# An antibody Fv against a helical face of a chemotaxis protein

A lone tyrosine sits among the glutamates and methionines of a largely helical site on the target, a chemotaxis protein from Lactobacillaceae. Every structure and binding effect described here is computed, with nothing measured.

Target sequence: MKKATIQTYMPVLSKVIESTEKMGEELNPSFEKLRQAIDNDAVAKMVPAEFNDIQMEFSDGTEQYQQNLAQLKKVAVPARLMGRHRNLLAAYEAYTNACAAMTASMNIDDQTIDVAAFNQAETDQETEMGRVSNNVQRIMNTVM

Starting Fv: VH: DVQLQESGPGLVKPSQSLSLTCTVTGYSITFVERENWIRQFPGNKLEWMGYINRDGITRYNPSLKSRISITRDTSKNQFFLQLNSVTTEDTATYYCAINLLFFAYWGQGTLVTVSA VL: DIVLTQSPTIMSVSPGEKVTLTCSASSSVFFLGMYWYQQKPGSSPKVWIYSTSNLASGVPARFSGSGSGTSYSLTISSMEAEDAASYFCLQRSSKGSTFGGGTKLELK

Computed backbone of the complex, before any changes:
């Protein structure tokens, strides 16, 4: 194992977090449209192409998060950060899984949503991103 | 640890340009996600003015877009604010701040008064 | 752009009382959730709560943050004299940031 340094680790972490933030912001308009449709009991009234496009955007977003997770798994980790990095990986994977679960709650064949699953996935995304940010801050406290 | 310090003139005449420097110590700005300028008006309202990111891309508050420029010099570990055509309404305490992941580190602030 | 509204502008609270400060957003706050800053006179703002519910290092456990969507709060379970300060909410994004107008919390 080659010696990992703060100078080689931190840029990878930074790029992953920036990518995550950017993807969340890109998906948010579609999330808002779908959330409003769910809350107004109007999913069946959405334009079918729009419903399908949202599901594809969510799927593409999950793919980006999976790529980010792979980058975090691959980066060389300084020894004193190993435990914190492992906790970050677990939180990020759980976040990614929650994003996939939200996509899976949408049924494009009949334009329906499992609302309980969607709501749980939304809650899980919020919870796990809170854990991601907490673990990232603990890493920062160690290197600062 | 990481520290930020604003510097520049404390008094600027109307219609002139305000120029400030933020000097960062304890961390290289080449690894910082965003370098921000924020100001606080009399009466304590805070306004985010804009940032420059690691790739040199800038984002500005729309209320300032035609008057503001943010730049940086990574070799000096500094970033800069220029605000053109100032009026007395631009009197404020100006802060520089950097975003590191989910956190932000701020300078001490410098009062800039715009007065004839 | 998202507008953040904090009310009231000033709140006076007796020692030991529970305090709840609110921040309302004009639309759902993105991804990172709500940030809260504490500012005492003569000092720069300090991150107090980040990502809605995470306490910054050194923040007393009597503080907590909560919320989702357009409604967020900062709670102090039992007011202490040192908690008297101005508190600002912030939403942060790659397109820019927005501060709330602030609530000045005073000791009665």
């Amino acid at each position: 194992m080659k010696k990992a340094t703060i100078q080689t680790y931190m840029p990878v972490l930074s790029k992953v977090i920036e990518s995550t933030e950017k993807m969340g912001e890109e998906l948010n308009p579609s999330f808002e449209k779908l959330r409003q449709a769910i809350d107004n009991d109007a999913v069946a009234k959405m334009v079918p192409a729009e419903f399908n496009d949202i599901q594809m955007e969510f799927s593409d977003g999950t793919e980006q998060y999976q790529q980010n997770l792979a980058q975090l798994k691959k980066v060389a980790v300084p020894a004193r950060l190993m435990g914190r990095h492992r906790n970050l990986l677990a939180a990020y994977e759980a976040y990614t899984n929650a994003c996939a679960a939200m996509t899976a709650s949408m049924n494009i064949d009949d334009q329906t949503i499992d609302v309980a699953a969607f709501n749980q996935a939304e809650t899980d995304q919020e919870t796990e991103m809170g854990r991601v940010s907490n673990n990232v801050q603990r890493i920062m406290n160690t290197v600062m | 640890d990481v520290q930020l310090q604003e510097s520049g003139p404390g008094l600027v005449k109307p219609s002139q340009s305000l120029s400030l420097t933020c000097t960062v110590t304890g961390y290289s700005i080449t690894f910082v996600e965003r370098e921000n300028w924020i100001r606080q008006f009399p009466g304590n309202k805070l306004e985010w003015m804009g940032y420059i990111n690691r790739d040199g891309i800038t984002r500005y508050n729309p209320s300032l877009k035609s008057r503001i420029s943010i730049t940086r010099d990574t070799s000096k570990n500094q970033f800069f604010l220029q605000l053109n055509s100032v009026t007395t309404e631009d009197t404020a305490t100006y802060y520089c701040a950097i975003n590191l992941l989910f956190f932000a580190y701020w300078g001490q602030g410098t009062l800039v008064t715009v007065s004839a | 752009d998202i507008v953040l509204t904090q009310s009231p502008t000033i709140m006076s609270v007796s020692p030991g009382e529970k305090v709840t400060l609110t921040c309302s957003a004009s639309s759902s706050v993105f991804f990172l959730g709500m940030y809260w800053y504490q500012q005492k006179p003569g000092s720069s703002p300090k991150v107090w709560i980040y990502s809605t519910s995470n306490l910054a290092s050194g923040v007393p456990a009597r503080f907590s943050g909560s919320g989702s969507g357009t409604s967020y709060s900062l709670t102090i379970s039992s007011m202490e004299a040192e908690d008297a300060a101005s508190y600002f909410c912030l939403q942060r994004s790659s397109k820019g940031s927005t501060f709330g107008g602030g609530t000045k919390l005073e000791l009665k």

Numbering is sequential along each chain. Binder residues are marked heavy or light, and all others belong to the target.

At the start, heavy Leu100, Leu101 and Phe102 in CDR-H3 cover a hydrophobic patch that includes target Leu13, Ile17, Val136 and Met140. Beside it runs an acidic strip, where heavy Arg54 pairs with Glu18, and heavy Arg34 and light Arg92 share Glu21.

## The polar rim

Step 1 combines heavy R54Q with light F30W/Y50R/S94R and ranks worse than the start. Heavy Gln54 gives up the Glu18 salt bridge and Ser14 hydrogen bond, and light Arg50 loses the tyrosine's packing against Ser133 and Gln137. Light Trp30 covers more surface and light Arg94 pairs with Glu25 and Glu26, but these gains apparently fall short of the losses.

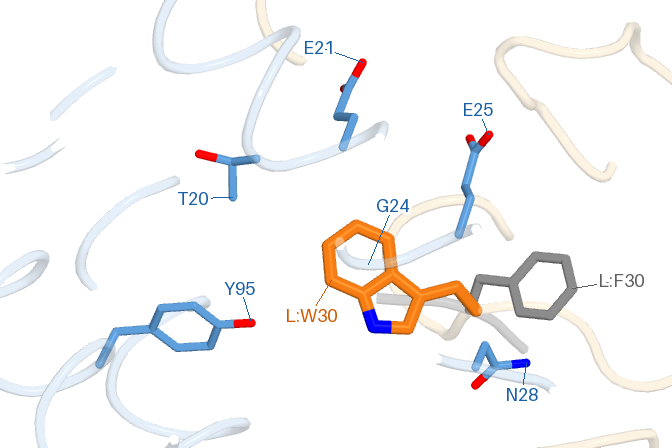
Light F30W, with the old side chain gray, the new one orange, and target Thr20, Glu21, Gly24, Glu25, Asn28 and Tyr95 blue. The close-ups each come from a single predicted structure, whose polar contacts are dashed; the text follows the consensus of the predictions, so the two can differ.

Step 2, light N54S in CDR-L2, leaves predicted affinity about level. The asparagine's hydrogen bonds to Ser133 and the Gly130 backbone disappear, as does the bond from light Ser51 to Ser133, and the serine only grazes Asn134. These bonds seem to add little, perhaps because water can replace them.

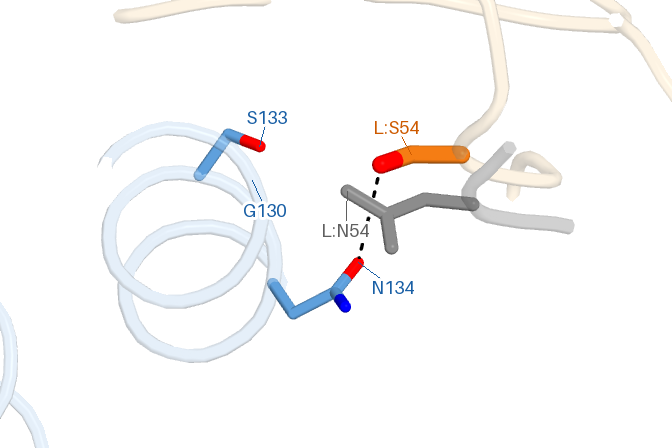
Light N54S with target Gly130, Ser133 and Asn134.

Step 3, heavy R34S in CDR-H1, ranks about the same, so the start remains the running best. Serine loses the Glu21 salt bridge and finds no lasting partner. Since light Arg92 also pairs with Glu21, the second arginine may be redundant in this pose.

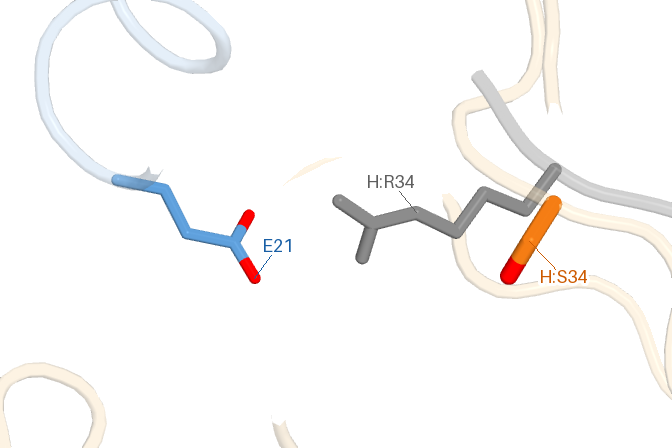
Heavy R34S with target Glu21.

## CDR-L1 along the helices

Step 4 makes light G33N, and predicted affinity is far higher. Where glycine has no stable contact, asparagine rests against Glu25 and hydrogen-bonds to it. Heavy Phe102 also gains Glu21 and heavy Tyr105 gains Met140, although heavy Arg34 loses its salt bridge. An amide donor suits this acidic surface, and replacing glycine may also steady the loop. This design becomes the running best.

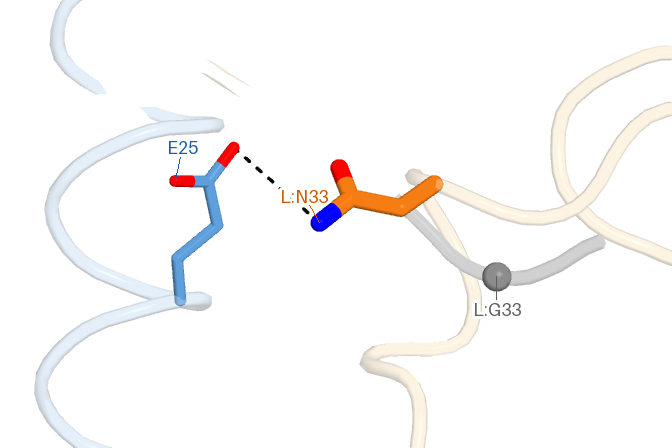
Light G33N with target Glu25, the old binder laid onto the new pose.

Step 5, heavy L100I with light F30Y, is about equal by the score and is not kept. Heavy Ile100 holds Met140 but lets go of Met144. Light Tyr30 lies against Gly24, Glu25 and Asn28 just as phenylalanine does, with no target hydrogen bond for its hydroxyl.

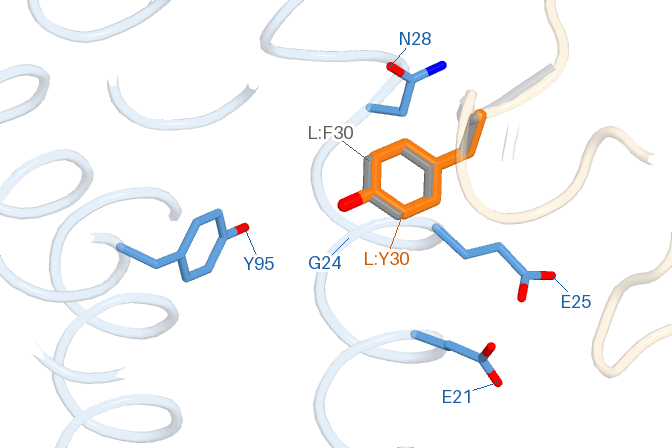
Light F30Y with target Glu21, Gly24, Glu25, Asn28 and Tyr95.

Step 6, light V29I/F31G, is predicted to strengthen binding. Neither new residue does much directly: light Ile29 brushes target Phe31 and Glu32, while light Gly31 gives up the ring's contact with Met129 and skims Glu122 and Glu126. The pose shifts, bringing heavy Phe102 against Met129 and Val132 and pairing heavy Arg34 with Glu25, while outlying contacts with Pro11 and Met144 go. Removing the ring may allow this reseating, though neither mutation is tested alone. Both carry forward.

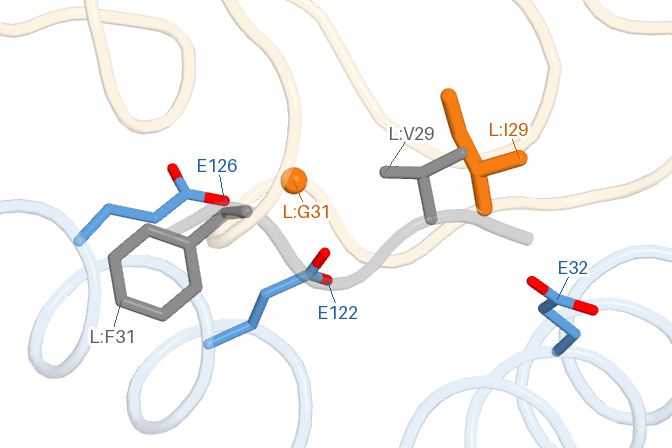
Light V29I/F31G with target Glu32, Glu122 and Glu126, the old binder laid onto the new pose.

## CDR-L2 and the outer edges

Step 7, light S28H/Y50L/S51R/S57H, ranks far worse than the running best. Light His28 loses the serine's hold on Arg35 and Gln36, light Leu50 loses Gly130 and Ser133, and light His57 finds no partner. Light Arg51 reaches Glu21 and Ser133, but the pose moves and heavy Arg34 parts from Glu25. No single mutation can be blamed.

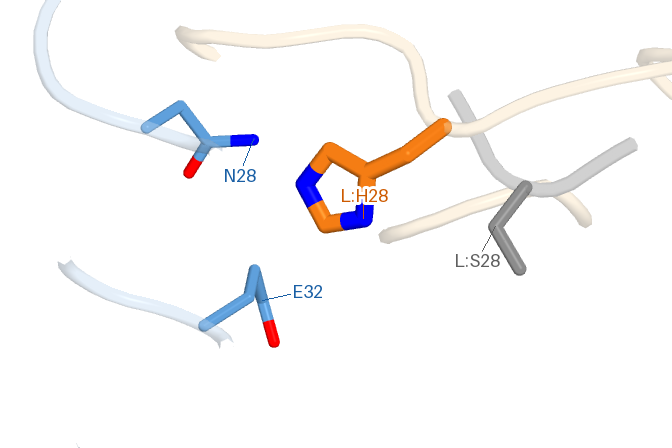
Light S28H with target Asn28 and Glu32, the old binder laid onto the new pose.

Step 8 joins heavy F31L/R34P/Y105R to light S57G, and predicted affinity is far lower. Heavy Leu31 and heavy Arg105 touch Gln7 and Met144 at the margins. As the pose changes, heavy Pro34 has no bridge to Glu25, hydrogen bonds to Ser14 break, and heavy Leu101 leaves Leu13. Proline may distort CDR-H1, a cost beyond the missing charge.

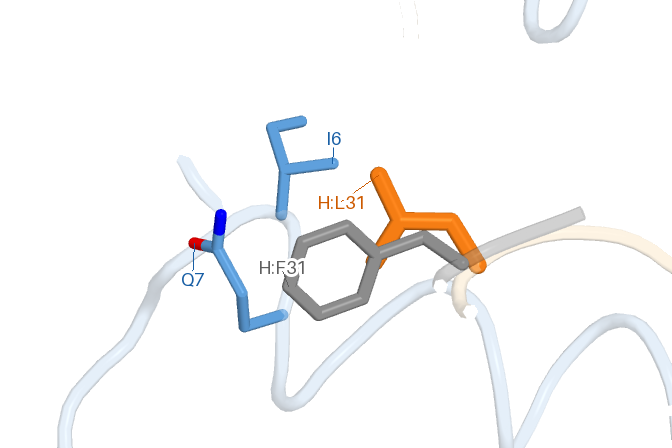
Heavy F31L with target Ile6 and Gln7, the old binder laid onto the new pose.

Step 9, light S53Y in CDR-L2, is inferior by the score. The serine lies just within reach of Glu126, whereas tyrosine makes no lasting contact. The binder moves, separating heavy Arg34 from Glu25 and heavy Phe102 from Glu21. Possibly the ring does not fit the previous pose.

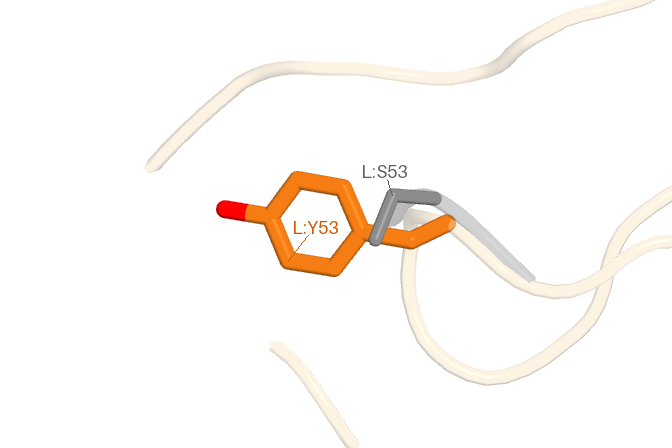
Light S53Y, the old binder laid onto the new pose, with no target residue close enough to draw.

## The acidic strip

Step 10, heavy R34Y/L100I with light F30Y/G31R, is predicted to weaken binding. Heavy Tyr34 cannot form the Glu25 salt bridge, and light Arg31 only grazes Glu126. Heavy Ile100 keeps Met140, but in the shifted pose heavy Phe102 leaves Met129 and Val132, and light Tyr30 sits on Gly24, Glu25 and Asn28. Much of step 6 is undone, suggesting that bulk at light position 31 favors the earlier seating.

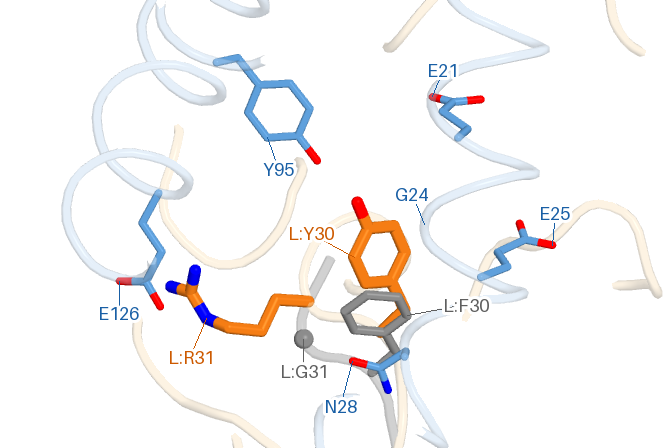
Light F30Y/G31R with target Glu21, Gly24, Glu25, Asn28, Tyr95 and Glu126, the old binder laid onto the new pose.

Step 11, heavy R34Y/R54L, ranks worse. Both replacements still meet the target, heavy Tyr34 at Glu21 and heavy Leu54 in CDR-H2 at Ser14, Lys15 and Glu18. However, the salt bridges to Glu25 and Glu18 are gone, along with hydrogen bonds to Ser14. Neutral packing seems a poor substitute for charge pairing here.

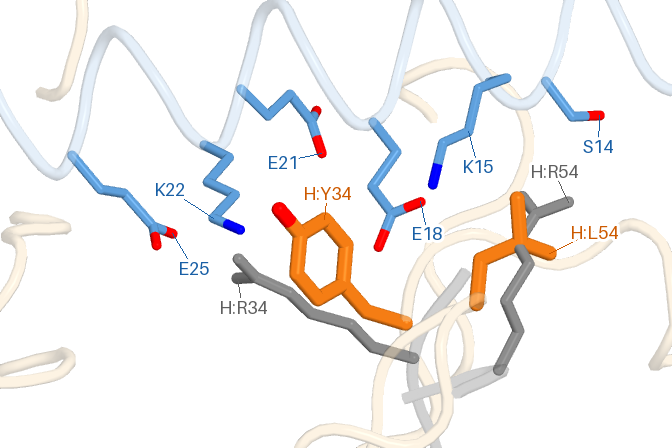
Heavy R34Y/R54L with target Ser14, Lys15, Glu18, Glu21, Lys22 and Glu25.

Step 12, light S51K/S94Y, is far inferior by the score. Light Lys51 approaches Glu21 without forming a salt bridge, while light Tyr94 in CDR-L3 settles against Lys22 and Glu25. The serines they replace have only faint contacts, so the cost probably lies in the accompanying shift, which takes heavy Arg34 off Glu25 and heavy Phe102 off Glu21 and Met129.

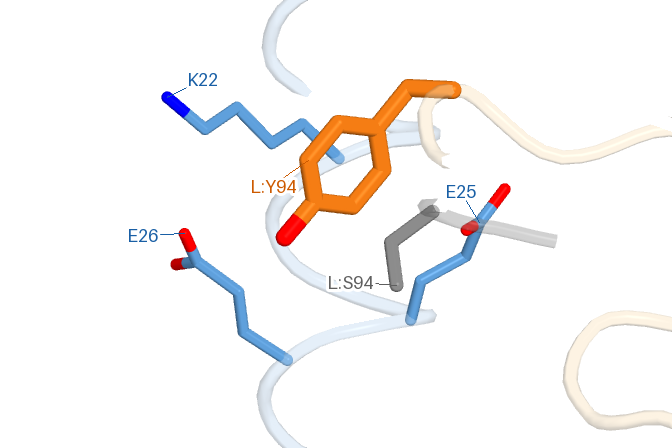
Light S94Y with target Lys22, Glu25 and Glu26, the old binder laid onto the new pose.

## CDR-L1 and its surroundings

Step 13 applies heavy F31N/L100I and light F30Y/Y50S to the design from step 6, and predicted affinity is higher. Light Tyr30 keeps target Asn28 and Phe31, adds Leu27, and both packs against and hydrogen-bonds to Gln125, which light Leu32 now touches too. Light Ser50, in the framework, drops the contacts with Gly130 and Ser133. The two heavy positions keep their previous contacts.

Heavy L100I and light F30Y also appear in steps 5 and 10, where light position 31 is bulky and the tyrosine does not reach Gln125. Its new fit may therefore depend on light Gly31, though no mutation here is isolated. All four enter the running best.

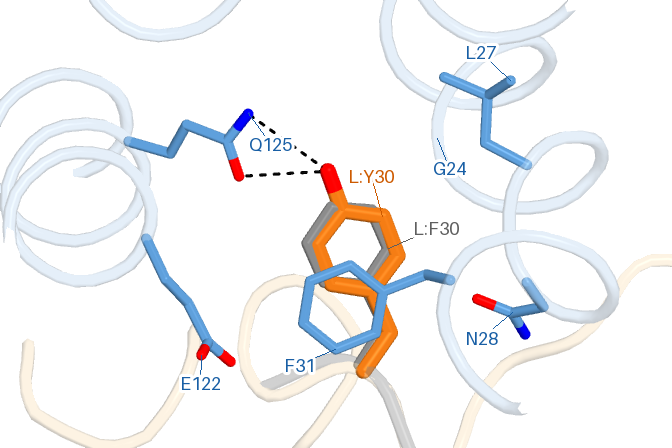
Light F30Y with target Gly24, Leu27, Asn28, Phe31, Glu122 and Gln125.

Step 14, light S28N, ranks worse. Asparagine keeps the packing against Arg35 and Gln36 and adds a hydrogen bond to Asp39, while light Gln91 loses its bond to Glu32. This exchange does not clearly explain the drop.

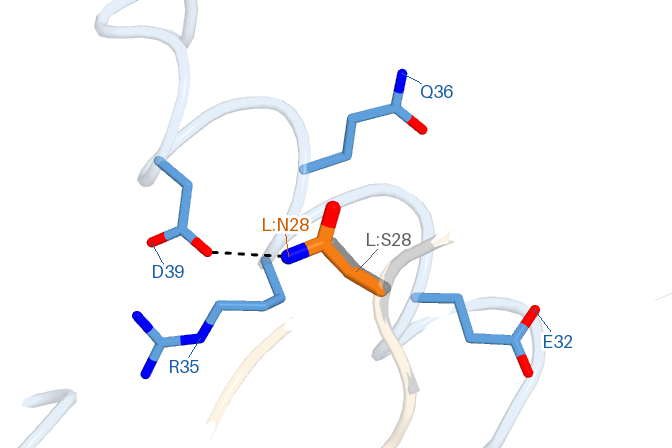
Light S28N with target Glu32, Arg35, Gln36 and Asp39.

Step 15, light S28R/Y30M, is predicted to weaken binding greatly. Light Arg28 trades Arg35 and Gln36 for target Asn28, Phe31 and Glu32. Light Met30 touches only Gly24, losing all the tyrosine's contacts, while light Leu32 leaves Gln125 and heavy Phe102 leaves Met129. A flexible chain probably cannot replace the ring and hydroxyl, although the arginine may share the cost.

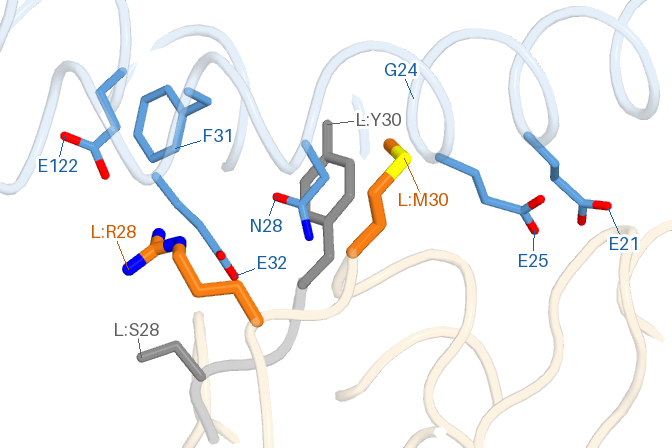
Light S28R/Y30M with target Glu21, Gly24, Glu25, Asn28, Phe31, Glu32 and Glu122, the old binder laid onto the new pose.

## The whole interface

The best design is the one from step 13, carrying heavy F31N/L100I and light V29I/F30Y/F31G/G33N/Y50S. It ranks far better than the start, and its interface is predicted with confidence.

Final Fv: VH: DVQLQESGPGLVKPSQSLSLTCTVTGYSITNVERENWIRQFPGNKLEWMGYINRDGITRYNPSLKSRISITRDTSKNQFFLQLNSVTTEDTATYYCAINILFFAYWGQGTLVTVSA VL: DIVLTQSPTIMSVSPGEKVTLTCSASSSIYGLNMYWYQQKPGSSPKVWISSTSNLASGVPARFSGSGSGTSYSLTISSMEAEDAASYFCLQRSSKGSTFGGGTKLELK

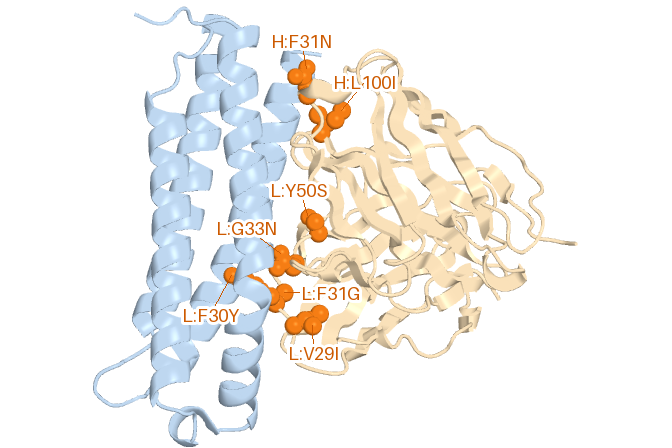
The final complex, with the target pale blue, the binder pale orange, and side chains that differ from the start as orange spheres.

The predictions favor a hydrophobic CDR-H3 with positive charge beside it. Heavy Ile100, Leu101, Phe102 and Phe103 cover the target patch around Ile17, Met129, Val136 and Met140, though only the first of these binder positions is varied. Heavy Arg54, heavy Arg34 and light Arg92 meet Glu18, Glu21 and Glu25. Heavy Arg34 is dispensable in the starting pose, but every combination that replaces it after it pairs with Glu25 ranks worse.

In CDR-L1, the clearest predicted gain comes from light Asn33, whose hydrogen bonds end up on Asn28 and the Gly24 backbone. Combined mutations also support glycine at light 31 together with a tyrosine at light 30 that reaches Gln125. Serine is preferred to the larger residues tried at light 28 and 53, and less certainly at light 51 and 94.

The predictions disfavor trading the heavy-chain salt bridges for neutral packing, and adding bulk at the rim that pulls heavy Phe102 from its contacts, even when the new side chain gains a contact of its own.